Swapping residues in an antibody against archaeal eS24

The starting design is an antibody Fv that lies across the β-strands and adjoining loops of its target, the archaeal small ribosomal subunit protein eS24.

Target: MNVDIISEEENPMLHRTDIRFETVHDEATPSRLSVRDSLAAKLDKASEEVVVHELNTKFGMRKTIGYAKVYDSAGDALDVEQDHMLERNKIGDDDA

Starting design: VH: EVKLHQSGAELVNPGASVKISCKAPGYTSTSLDREWVKQRPGHGLEWIGEILPSLGITNYNEKFKDKATFTADTSSNTAYMQLSSLTSDDSAVYYCAKVFFIYWGQGTTVTVSS VL: DIELTQSPSSMYASLGERVTITCKASQDIGKNFNWFQQKPGKSPKTLIYHADWLKDGVPSRFSGSGSGQDYSLIISSLEFEDMGIYYCLQQFQPPLTFGGGTKLELK

The two are predicted to dock like this:
Amino acid sequence: MNVDIISEEENPMLHRTDIRFETVHDEATPSRLSVRDSLAAKLDKASEEVVVHELNTKFGMRKTIGYAKVYDSAGDALDVEQDHMLERNKIGDDDA
Amino acid sequence: EVKLHQSGAELVNPGASVKISCKAPGYTSTSLDREWVKQRPGHGLEWIGEILPSLGITNYNEKFKDKATFTADTSSNTAYMQLSSLTSDDSAVYYCAKVFFIYWGQGTTVTVSS
Amino acid sequence: DIELTQSPSSMYASLGERVTITCKASQDIGKNFNWFQQKPGKSPKTLIYHADWLKDGVPSRFSGSGSGQDYSLIISSLEFEDMGIYYCLQQFQPPLTFGGGTKLELK
Repeated sequence: MNVDIISEEENPMLHRTDIRFETVHDEATPSRLSVRDSLAAKLDKASEEVVVHELNTKFGMRKTIGYAKVYDSAGDALDVEQDHMLERNKIGDDDA
Repeated sequence: EVKLHQSGAELVNPGASVKISCKAPGYTSTSLDREWVKQRPGHGLEWIGEILPSLGITNYNEKFKDKATFTADTSSNTAYMQLSSLTSDDSAVYYCAKVFFIYWGQGTTVTVSS
Repeated sequence: DIELTQSPSSMYASLGERVTITCKASQDIGKNFNWFQQKPGKSPKTLIYHADWLKDGVPSRFSGSGSGQDYSLIISSLEFEDMGIYYCLQQFQPPLTFGGGTKLELK
């Protein structure tokens, strides 16, 4: 899975950077967690510091556009994100 | 800003072929994914197709499947489109684009002599 | 193929005017939608991607809206440099298709 960063917007008040990205992938429907892990690796971050908010896959094109929030720490993500978003991204879960 | 650089204008005879190059900056770690577009007066913008070299995939618009051939050179971060059997209908400006059409090349004018 | 019907095909507008250009898709395209500006002799320039995300470096007077089949480009207060031709694109499914264009001229 290849990841390209389209835009980065820093938000120092929330200890995060807002990221829009493209991914090119072998599977037709990439999982949220596989995208999170690939984006985290690209950015040299821990997976628990990356919260994927939106994924939109181009039909039949093996490309996805996405929106994620990348925190300075997992604790910063826990302080800001809503519970349903943390659950979707397996943040704050011991088996995540 | 990412800028795609295309090869220069071409003046060619009917029946010939041309090969247009599209190079991304070397400082990007982006894939070689490229979209190709044709623009003629009165015909608007037409999608020719795309190449996804990392996946070994090409997708051609049915209108252009016998006209265009896509290749890529990963070592130079350059994609190519070859247009074959040129006619006057092939006279146009050709663009490359990448990353959901967010970044565009400057265009390459192809003129097929009458 | 997915058709994009762009309206109007041309228009005149005054400096400072709010301008709206529309594009209707023949089916739901799930925000797989871009807006471009093209000046004479230049390549298209992306203004909006993913229906309503403003590309970095594009003035904030530009905005996009819409979902499903109906999409709009809005210029909140027209400036002289906004003259040109505007195109929409769907990239939901092949073949990718463009709208017919809207030529925007100063009144």

Antibody residues are marked HC (heavy chain) or LC (light chain) and numbered sequentially along each chain; unmarked residues are the target's. HC Phe100 sits centrally, LC Tyr49 and LC Trp53 lie against Ile65, and HC Glu35 pairs with Lys63. All structures here are computed, so every binding effect is a prediction, not a measurement. Each candidate is built on and compared with the baseline, the best design so far.

1. HC Leu52 grazes Met61 and Lys63, HC Leu55 rests on Val24, His25, Asp26 and Arg62, and LC Tyr49 covers Ile6, Arg20 and Ile65. On a budget for improvements only, does HC p.Leu52Ile/HC p.Leu55Lys/LC p.Tyr49Asn qualify? It doesn't; predicted binding falls sharply, and no reliable pose emerges. Lost nonpolar contact is a plausible cause, though no single swap can be blamed.

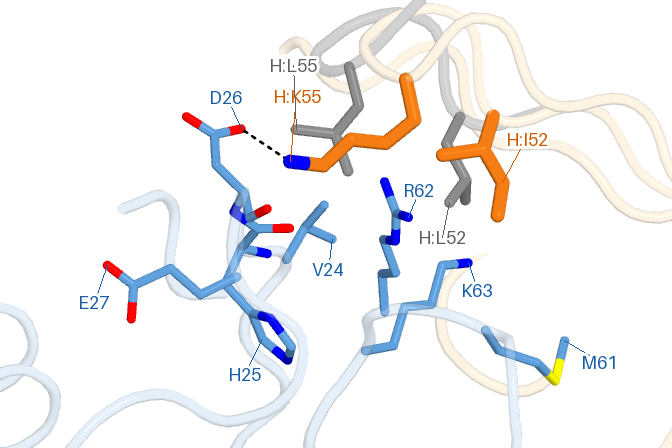
HC p.Leu52Ile/HC p.Leu55Lys near Val24, Asp26 and Arg62, with old side chains gray, new ones orange and target residues blue. In every panel, a dashed line is a polar contact in that particular model; the text follows the consensus of the predictions, so the two can differ.

2. In CDR-H3, HC Val99 touches Ile6 and Glu22, while HC Phe100 packs against Glu22, Lys58 and Lys63 through Ile65. HC p.Val99Tyr/HC p.Phe100Asn: keep or toss? Toss; modeled binding is much worse. The tyrosine lies against Asp4, and the asparagine hydrogen-bonds to Lys58, probably a poor trade for the ring's broad packing.

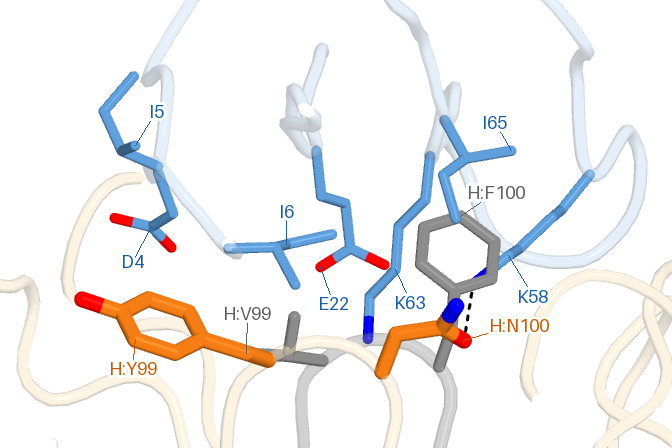
HC p.Val99Tyr/HC p.Phe100Asn beside Asp4, Glu22, Lys58 and Ile65.

3. HC p.Val99Asn/HC p.Phe100Lys replaces the same pair, which spans Ile6, Glu22 and Ile65. Which should bind more tightly, candidate or baseline? The baseline, by a wide predicted margin. The candidate has no dependable pose, perhaps because it trades nonpolar surface for polar groups and brings positive charge toward Lys58 and Lys63.

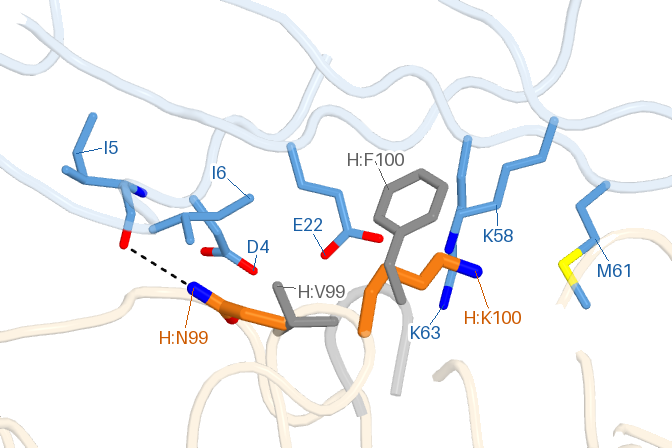
HC p.Val99Asn/HC p.Phe100Lys with Ile6, Glu22, Lys58 and Lys63.

4. HC Ser29 brushes Asp4, HC Glu35 forms a salt bridge with Lys63, and LC Tyr49 covers Ile6, Arg20 and Ile65. What's the verdict on HC p.Ser29Tyr/HC p.Glu35Gln/LC p.Tyr49Asp? Unfavorable, with far weaker predicted binding and an uncertain pose. Neutralizing the lysine's partner and placing an acid against isoleucines could both contribute.

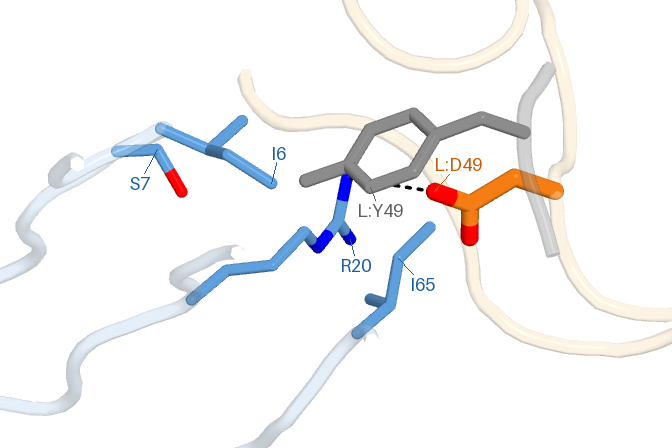
LC p.Tyr49Asp with Ile6, Arg20 and Ile65.

5. HC Ile57 just reaches Arg62, and LC Lys55 has no lasting target contact. Does HC p.Ile57Lys/LC p.Lys55Ala earn a place in the budget? No; predicted binding goes down. Although HC Glu50 gains a salt bridge to Lys63, the new lysine sits near Arg62, where like charges probably repel.

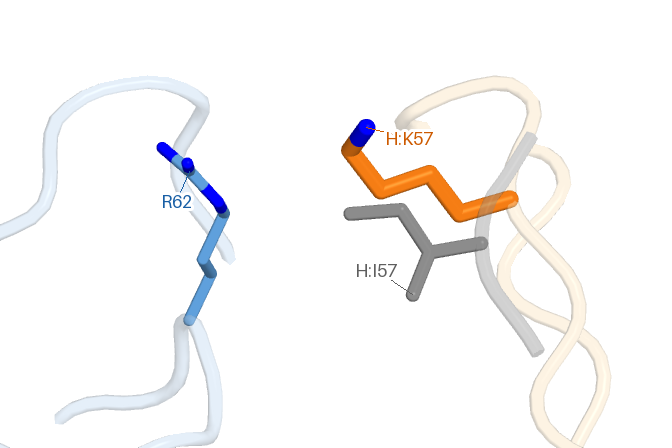
HC p.Ile57Lys next to Arg62.

6. HC Asp33 lies near the similarly charged Glu22, and LC Tyr49 rests on Ile6, Arg20 and Ile65. Keep or toss HC p.Asp33Met/LC p.Tyr49Met? Toss; computed binding worsens greatly, with no settled pose. Any relief of repulsion may be outweighed by losing a flat ring or an acid near the target's lysines.

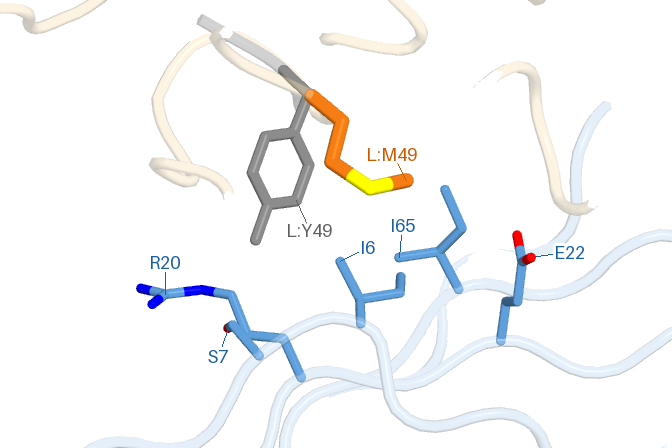
LC p.Tyr49Met among Ile6, Arg20, Glu22 and Ile65.

7. HC Glu50 and LC Leu96 both touch Met61. Compare HC p.Glu50Met/LC p.Leu96Asp with the baseline: which binds more tightly? The candidate is predicted to, and becomes the baseline. HC Met50 keeps the Met61 contact, LC Asp96 forms a salt bridge with Lys58, and HC Asp33 gains one with Lys63. Better pairing of these lysines likely helps, though the swaps are not tested separately.

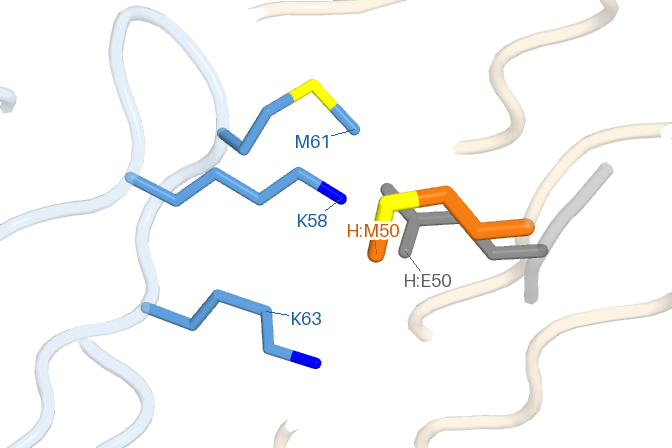
HC p.Glu50Met with Lys58, Met61 and Lys63.

8. HC Asp33 now pairs with Lys63 while lying near Asp4 and Glu22, and LC Tyr49 still packs around Ile6 and Arg20. What's the verdict on HC p.Asp33Tyr/LC p.Tyr49Asp? Strongly unfavorable for predicted binding, and the pose is unresolved. Giving up both a salt bridge and aromatic packing may explain it.

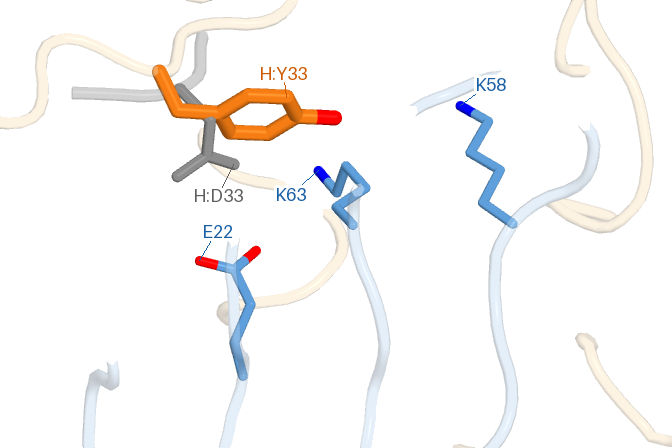
HC p.Asp33Tyr, laid onto the earlier design's pose, with Glu22, Lys58 and Lys63.

9. HC Phe100 spans Glu22, Lys58 and Lys63 through Ile65, while LC Gln91 only skims Lys58. Does HC p.Phe100Met/LC p.Gln91Trp qualify as an improvement? It doesn't; predicted binding is about flat, so the baseline stays. The methionine retains Lys58, Lys63 and Ile65, and the tryptophan reaches Asn56 and Ile65. Gains and losses in packing may cancel.

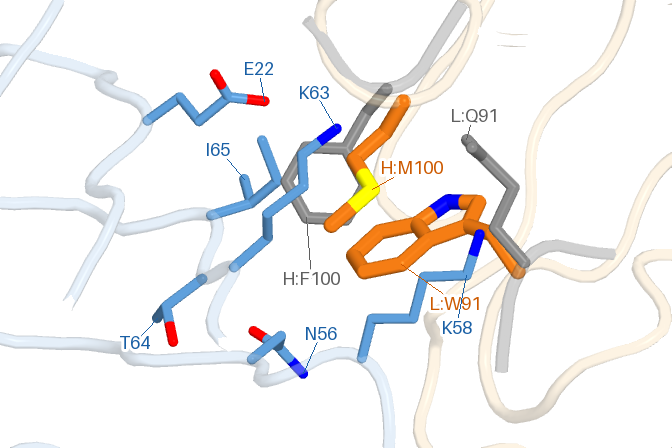
HC p.Phe100Met/LC p.Gln91Trp around Asn56, Lys58, Lys63 and Ile65.

10. In CDR-L3, LC Gln91 skims Lys58, and LC Phe92 makes a backbone-to-backbone hydrogen bond with Phe59. LC p.Gln91Asn/LC p.Phe92Gly: keep or toss? Keep; modeled binding improves, giving a new baseline. The asparagine still only skims Lys58, glycine preserves the backbone bond, and HC Met50 now reaches Lys63. Smaller side chains may let the loop settle, but the contacts hardly explain the gain.

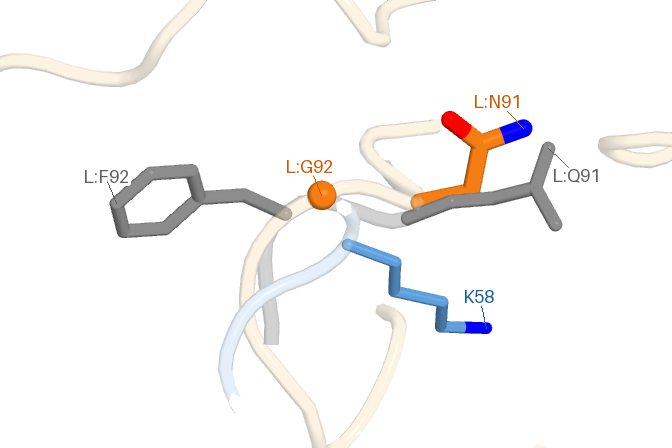
LC p.Gln91Asn/LC p.Phe92Gly near Lys58.

11. HC Ser31 lightly touches Asp4, Glu22 and Val24, HC Asn59 meets Met61, and HC Val99 contacts Ile6 and Glu22. Which binds more tightly, HC p.Ser31His/HC p.Asn59Met/HC p.Val99His or the baseline? The baseline, in the prediction. Both histidines hydrogen-bond to Glu22, HC His31 also to Asp4, and the methionine stays on Met61. However, HC His99 misses Ile6, and HC Met50 leaves Lys63. Crowding or the cost of burying polar groups may outweigh the new bonds.

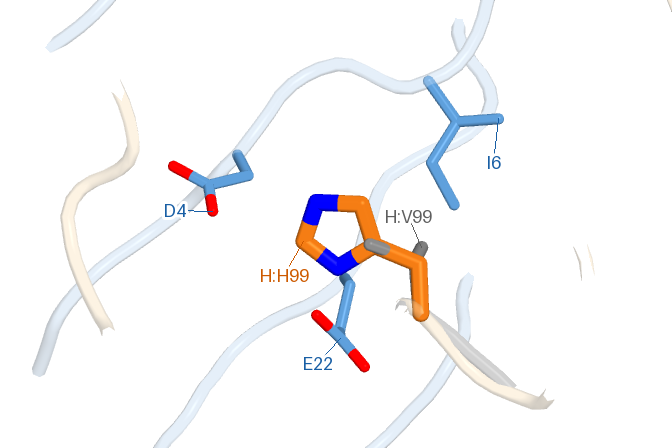
HC p.Val99His with Asp4, Ile6 and Glu22.

12. LC Asn32 grazes Asn56 through Lys58 and Ile65, while LC Trp53 lies across Arg20, Ile65 and Tyr67. What's the verdict on LC p.Asn32Tyr/LC p.Trp53Tyr? Unfavorable; expected binding is much weaker, and no trustworthy pose remains. The first tyrosine may crowd the interface, or the second may cover too little of it.

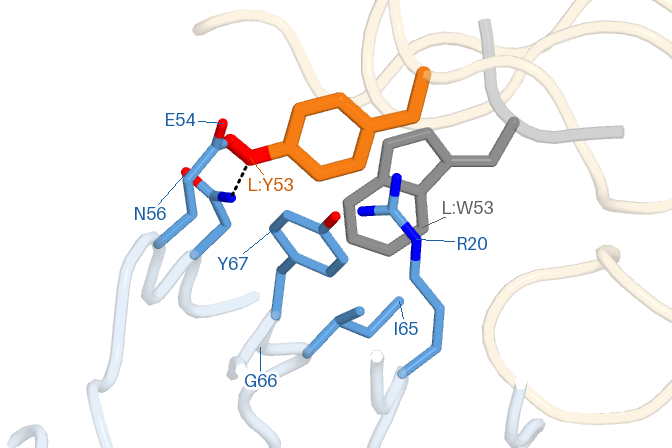
LC p.Trp53Tyr with Arg20, Ile65 and Tyr67.

13. HC Asp33 bridges to Lys63 near Glu22, and LC Gln93 brushes Phe59. Is HC p.Asp33Lys/LC p.Gln93Ile worth the budget? No; predicted binding drops steeply, without a clear pose. A lysine could suit Glu22, but probably repels Lys63. The isoleucine's share is unknown.

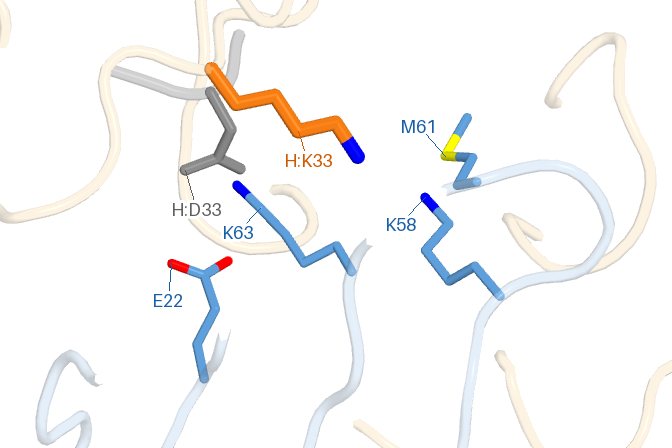
HC p.Asp33Lys with Glu22, Lys58 and Lys63.

14. HC Met50 packs against Lys58, Met61 and Lys63, HC Val99 touches Ile6 and Glu22, and HC Phe101 makes no consistent target contact. Keep or toss HC p.Met50Glu/HC p.Val99Ala/HC p.Phe101Met? Keep; predicted binding improves, and this becomes the baseline. The restored glutamate bridges to both Lys58 and Lys63, the alanine just grazes Glu22, and HC Met101 stays off the target. HC Ser29 also gains a hydrogen bond to Lys42. The salt bridges are a likely benefit, though the CDR-H3 swaps may matter too.

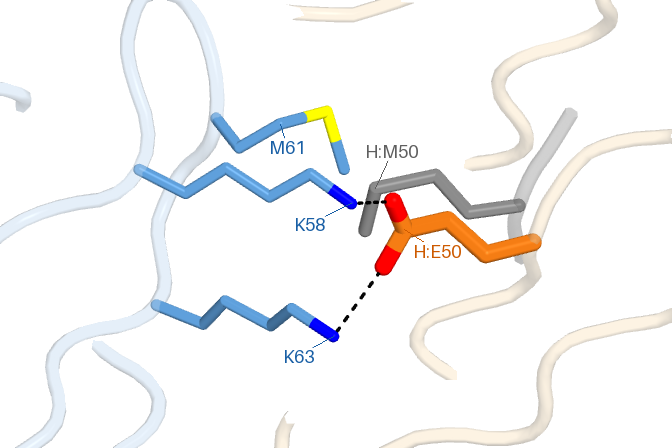
HC p.Met50Glu beside Lys58, Met61 and Lys63.

15. HC Phe100 fills its site between Glu22, Lys58 and Ile65, LC Tyr49 covers Ile6, Arg20 and Ile65, and LC Gly92 bonds to the Phe59 backbone. Which binds more tightly, HC p.Phe100Tyr/LC p.Tyr49Phe/LC p.Gly92Glu or the baseline? The baseline is predicted to, by far. All these contacts persist, and the new tyrosine adds hydrogen bonds to the backbone of Lys63 through Ile65. Some contacts elsewhere, including the Lys42 bond, disappear while others form, which does not explain so large a drop.

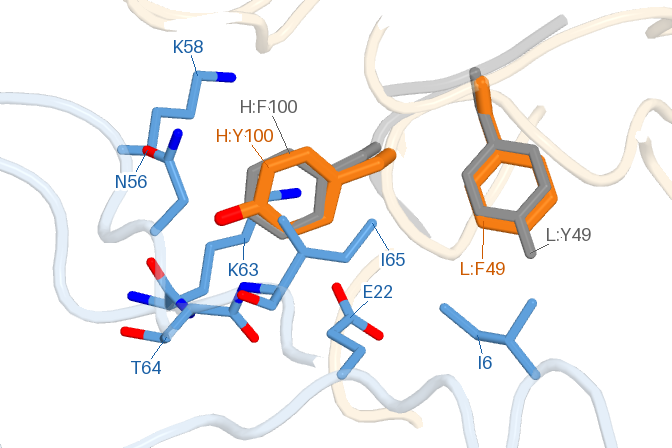
HC p.Phe100Tyr/LC p.Tyr49Phe with Ile6, Glu22, Lys63 and Ile65.

The best design overall is candidate 14, predicted to bind far better than the start. It carries HC p.Val99Ala/HC p.Phe101Met/LC p.Gln91Asn/LC p.Phe92Gly/LC p.Leu96Asp, with HC Glu50 back in place.

Final design: VH: EVKLHQSGAELVNPGASVKISCKAPGYTSTSLDREWVKQRPGHGLEWIGEILPSLGITNYNEKFKDKATFTADTSSNTAYMQLSSLTSDDSAVYYCAKAFMIYWGQGTTVTVSS VL: DIELTQSPSSMYASLGERVTITCKASQDIGKNFNWFQQKPGKSPKTLIYHADWLKDGVPSRFSGSGSGQDYSLIISSLEFEDMGIYYCLQNGQPPDTFGGGTKLELK

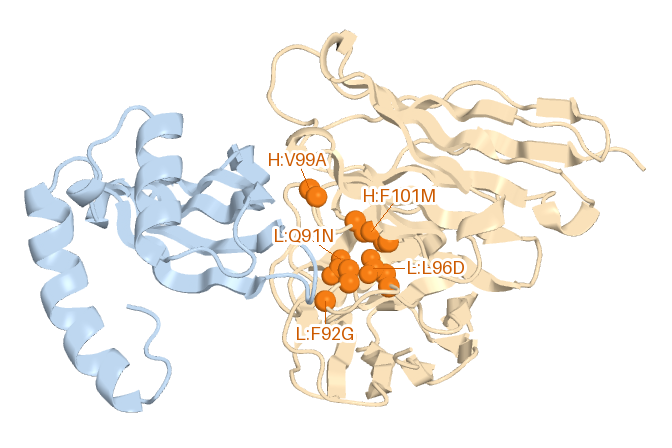
The whole final complex, with the target pale blue, the binder pale orange and side chains that differ from the start as orange spheres.

The predictions favor acids around Lys58 and Lys63, supplied by HC Asp33, HC Glu35, HC Glu50 and LC Asp96. Beside them they favor a hydrophobic side chain at HC 100, where phenylalanine serves and methionine holds level when accompanied by LC Trp91. LC Tyr49 and LC Trp53 provide aromatic cover for the patch formed by Ile6, Arg20, Ile65 and Tyr67. HC Leu52 and HC Leu55 pack against Val24 and Arg62, and HC Lys98 pairs with Asp4. Small residues suffice at HC 99 and at LC 92, whose bond to Phe59 needs only backbone.

The models argue against positive charge near Lys58, Arg62 or Lys63, and against trading broad packing for extra hydrogen bonds. Every candidate that replaces HC Asp33 or LC Tyr49 fares far worse in prediction, so both are best left alone, although each is only ever changed alongside other swaps.